Researcher: The target is a DUF4352 domain-containing protein from an unclassified Quinella, possibly just one domain: MKKFFATFAFAAVMMFAAFAPRAHAEVNIGVNEAYFDQAHGEIVLYTTVENTINQPVHLREFQVNQLTIYDADHNPIWTGSVDFTGLNVPIGANGAVRMTFTIANTTPPDYNGKIFVNDDSLVMWTTD

The starting binder is a nanobody: QVQLVESGGGPVEAGGSLRLSCAASGRTFSIKAMAWFRQAPGKEREFLSVLFRSSDFTSIADSVKGRFTMSRDPAKITVYLQMNGLKPEDTAVYYCAALTRSGSGNIQSTDSYDDWGQGTQVTVSS

Numbering each chain sequentially, how does it sit?

Modeller: These structures and outcomes are all predictions, so experiments could disagree. CDR3 runs along a target strand, with Gly103, Gly105 and Ile107 making backbone hydrogen bonds across target Ser121, Val123 and Trp125. In CDR1, Lys32 rests against target Leu122. In CDR2, Phe52 covers target Arg60, Glu61 and Met124. This design is our baseline.

Researcher: What do S104R and N106Q do?

Modeller: Their predicted effect is negative. In CDR3, Ser104 hydrogen-bonds to target Trp125 and the Val27 backbone, while Asn106 leans on that tryptophan. The variant cannot be placed reliably; arginine may be too large for serine's role.

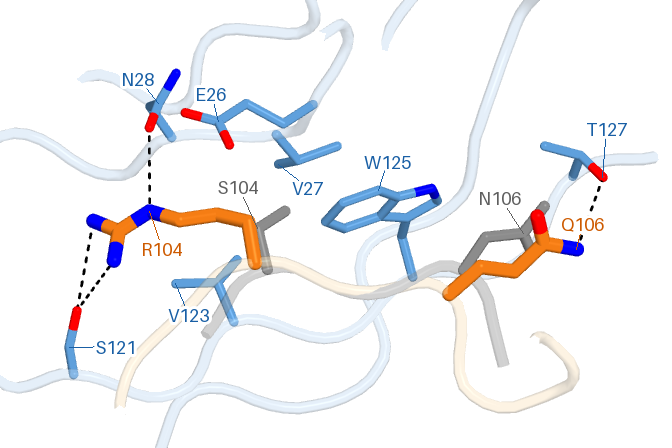
S104R and N106Q near target Val27 and Trp125, with old side chains gray, new ones orange and target residues blue. Throughout, dashed lines are the polar contacts of just the one model drawn; the text follows the consensus of the predictions, so the two can differ.

Researcher: And F57W with I107R?

Modeller: Binding is less likely, by the model. Baseline Phe57 meets target Arg60, and Ile107 lies against target Met124 and Thr126. The new arrangement is uncertain, but arginine's charge may suit methionine poorly.

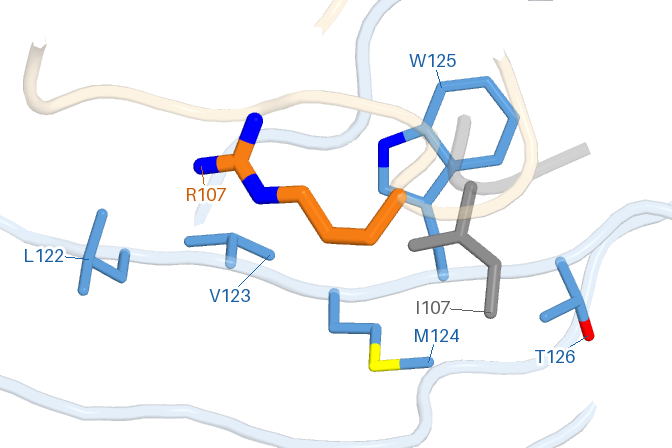
I107R beside target Met124 and Thr126.

Researcher: What about I107W and Q108S?

Modeller: The predicted effect is negative, with no dependable structure. Binder Gln108 hydrogen-bonds to target Thr127 and Asp128, which serine may be too short to reach. Tryptophan could also overfill Ile107's place.

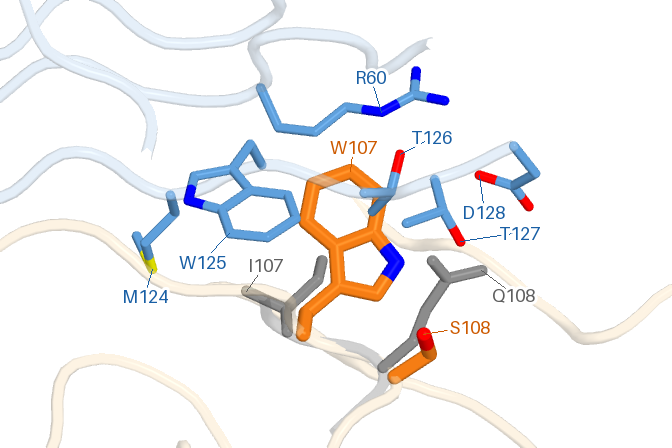
I107W and Q108S overlaid on the baseline pose, near target Met124, Thr127 and Asp128.

Researcher: How do S55D, L99S and N106R fare?

Modeller: The model makes this variant less likely to bind. Binder Ser55 contacts target Thr85, Leu99 grazes target Met124, and Asn106 meets target Trp125. With the replacements' positions unresolved, no single edit can be blamed.

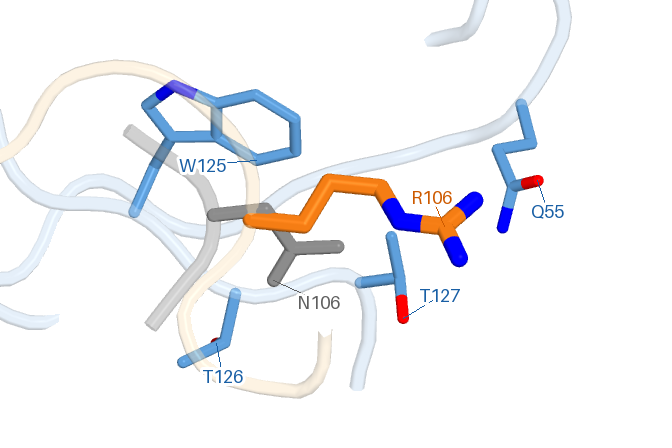
N106R overlaid on the baseline pose, near target Trp125.

Researcher: What happens with R101P and G105I?

Modeller: They have a negative predicted effect. Binder Arg101 only brushes target Leu122, whereas Gly105 pairs with target Val123 and Trp125. No clear pose emerges; proline or the branched isoleucine might distort CDR3.

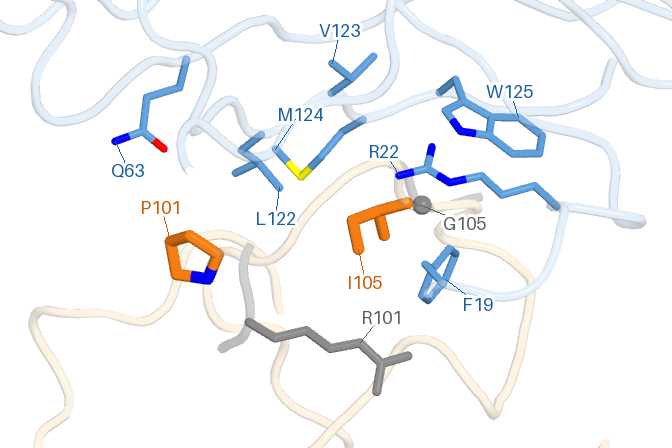
R101P and G105I near target Leu122, Val123 and Trp125.

Researcher: And S54H with G103D?

Modeller: This pair is less likely to bind, by the model, and its placement is unclear. Histidine may disrupt Ser54's hydrogen bonds to target Glu61 and Asp83, while aspartate may hinder Gly103's pairing with target Ser121 and Val123.

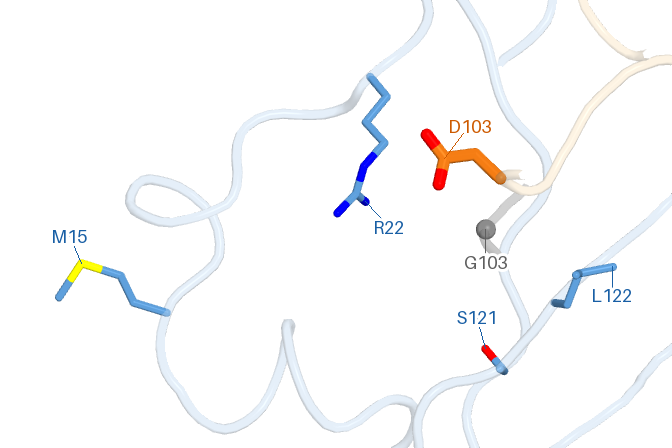
G103D beside target Ser121 and Leu122.

Researcher: What about F57H and R101N?

Modeller: Together they make binding less likely, by the model. Binder Phe57 rests on target Arg60, and Arg101 just reaches target Leu122. Histidine might pack less well, but with the variant's position in doubt, the cause stays open.

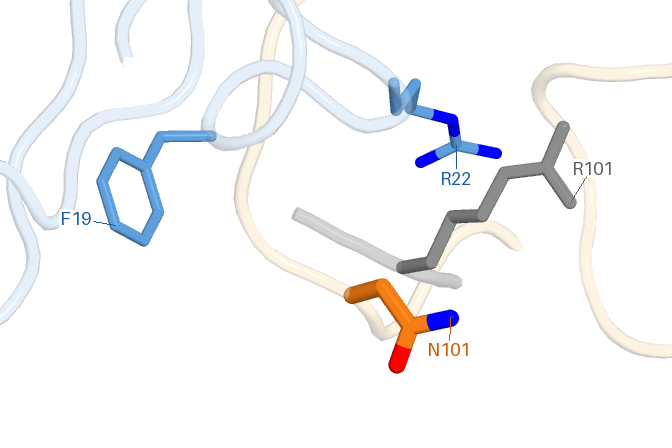
R101N near target Phe19 and Arg22.

Researcher: What comes of S102N and G103E?

Modeller: The predicted effect is negative. Binder Ser102 lightly touches target Ser121 and Leu122, and the new contacts are unknown. Both acidic replacements for Gly103 accompany setbacks, suggesting that glycine fits better, though neither is tested alone.

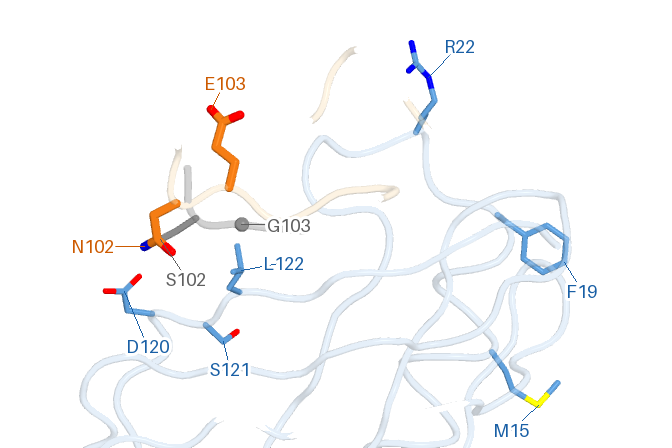
S102N and G103E near target Asp120, Ser121 and Leu122.

Researcher: How about S55K with S102L?

Modeller: Binding becomes less likely, by the model. Binder Ser55 meets target Thr85, and Ser102 merely skims the target strand. Without a reliable variant structure, those contacts don't explain the loss.

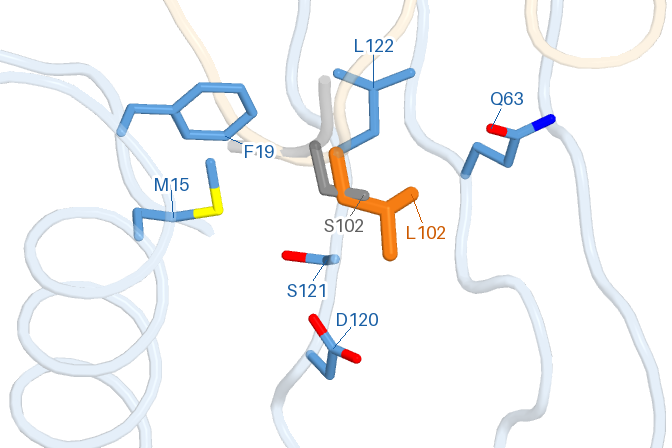
S102L overlaid on the baseline pose, near target Asp120 and Leu122.

Researcher: And S104I with G105A?

Modeller: Here the predicted effect is negative, and the pose uncertain. Isoleucine lacks Ser104's hydroxyl, so the bonds to target Val27 and Trp125 may be lost. Alanine's contribution cannot be separated.

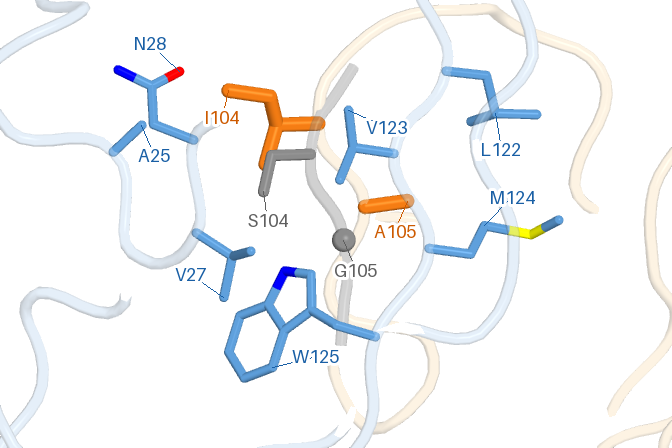
S104I and G105A near target Val27, Val123 and Trp125.

Researcher: What do S55Q and D56S do?

Modeller: Their predicted effect is positive, and both enter the baseline. Contact with target Thr85 passes along CDR2: Gln55 gives it up, while Ser56 takes it on, where Asp56 had no stable partner. Binder Leu99 also settles against target Met124. Removing a negative charge near this acidic part of the target may help.

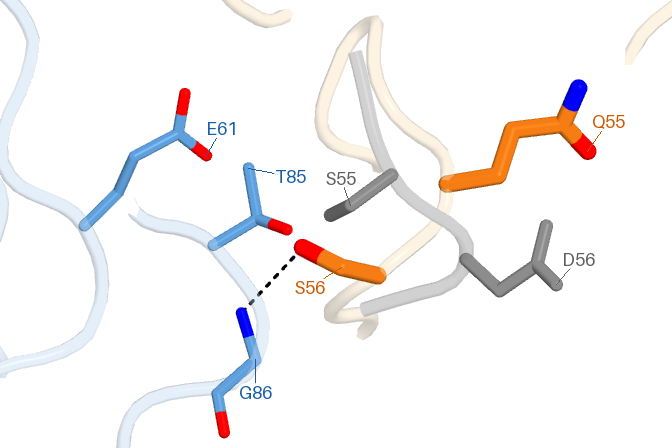
S55Q and D56S near target Glu61, Thr85 and Gly86.

Researcher: What about F57Q and S102R?

Modeller: The variant is far less likely to bind, by the model. In this baseline, Phe57 has no consistent partner, while Ser102 touches and hydrogen-bonds to target Asp120. Losing that bond might matter, but there is no trustworthy pose to check.

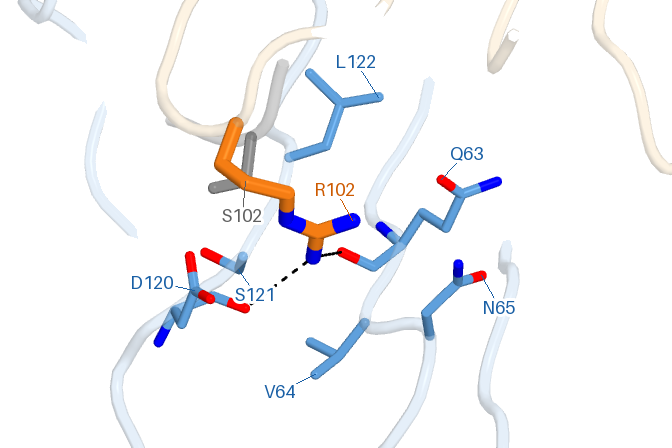
S102R near target Asn65 and Asp120.

Researcher: How do R53W, S54K and G105Y fare?

Modeller: The predicted effect is strongly positive, so all three join the baseline. Binder Tyr105 keeps glycine's backbone pairing, adds a hydrogen bond from its backbone to target Trp125, and lies against target Leu122, which binder Leu99 releases. Where Ser54 grazed target Thr85, Lys54 meets target Asp83. Position 53 holds no lasting contact either way. Aromatic packing and complementary charge may both contribute, but this trial isolates neither.

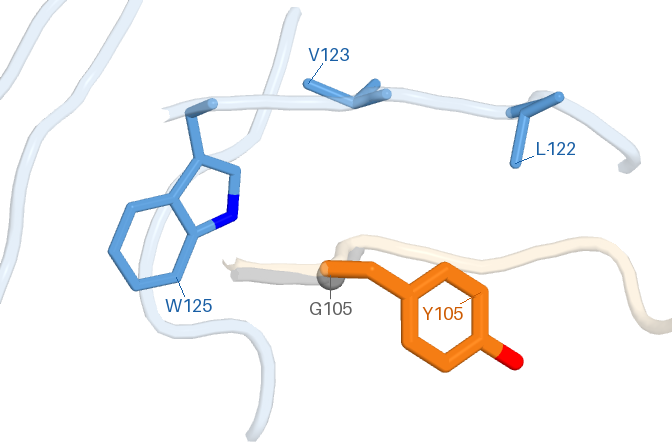
G105Y beside target Leu122, Val123 and Trp125.

Researcher: And S102H with S104I?

Modeller: Their predicted effect is strongly negative. Binder Ser102 now only brushes target Asp120, Ser121 and Leu122, while Ser104 still bonds to target Val27 and Trp125. The variant's placement is unresolved, but another setback involving S104I suggests that this serine matters.

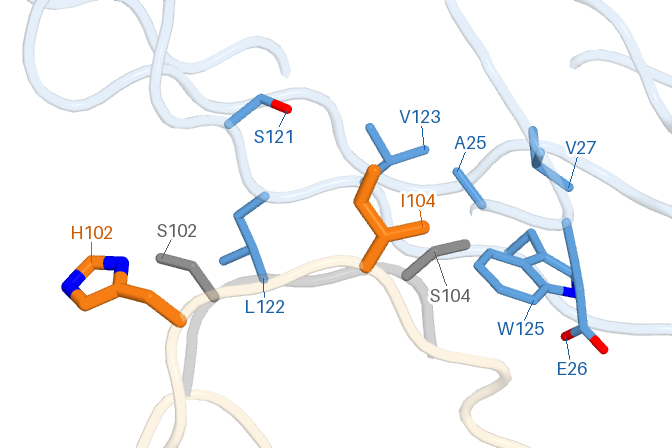
S102H and S104I near target Val27, Ser121 and Trp125.

Researcher: What do F57Q and S102R do on this baseline?

Modeller: They make binding more likely, by the model, and are kept. Phe57's packing against target Gly86 becomes a hydrogen bond from Gln57 to that residue's backbone. Arg102 replaces serine's light touches with packing against target Asn65 and Asp120, and Lys54 gains contact with target Thr85. The same pair fared far worse before R53W, S54K and G105Y, so its value appears to depend on the surrounding loops.

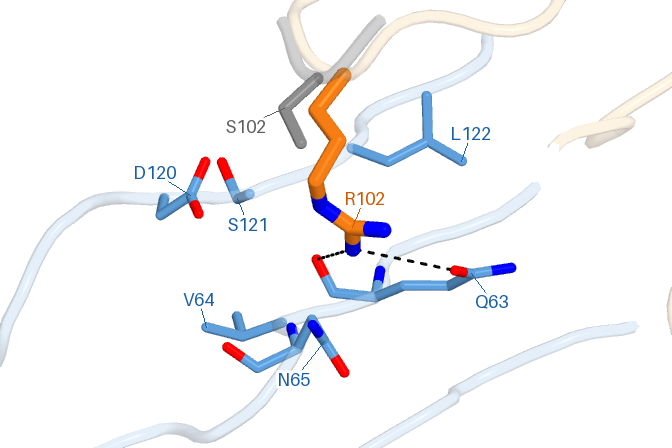
S102R near target Asn65 and Asp120.

Researcher: Which design is best overall?

Modeller: The one carrying R53W, S54K, S55Q, D56S, F57Q, S102R and G105Y. Its interface is confidently predicted, and by the model it is far more likely to bind than the start: QVQLVESGGGPVEAGGSLRLSCAASGRTFSIKAMAWFRQAPGKEREFLSVLFWKQSQTSIADSVKGRFTMSRDPAKITVYLQMNGLKPEDTAVYYCAALTRRGSYNIQSTDSYDDWGQGTQVTVSS

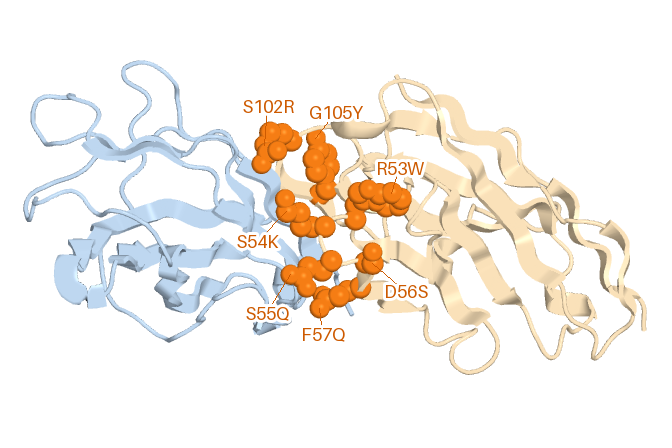
The final complex, with the target pale blue, the binder pale orange and side chains that differ from the start as orange spheres.

Researcher: What does this target want from a binder?

Modeller: The predictions favor a CDR3 whose backbone pairs with target Ser121, Val123 and Trp125. That means glycine at binder position 103, a small hydrogen-bonding serine at 104, tyrosine at 105 over target Leu122, hydrophobic Ile107 against target Met124, and Gln108 reaching target Thr127 and Asp128. Binder Lys32, Phe52 and Asn106 add packing.

Around that core, they favor polar partners: Lys54 forming a salt bridge with target Asp83, Gln55 hydrogen-bonding to target Thr85 in the final complex and, with the other edits present, Gln57 at target Gly86 and Arg102 beside target Asp120.

They disfavor acids at binder position 103, arginine or isoleucine at 104, and arginine or tryptophan at 107. Every trial combines edits, so these preferences remain inferences.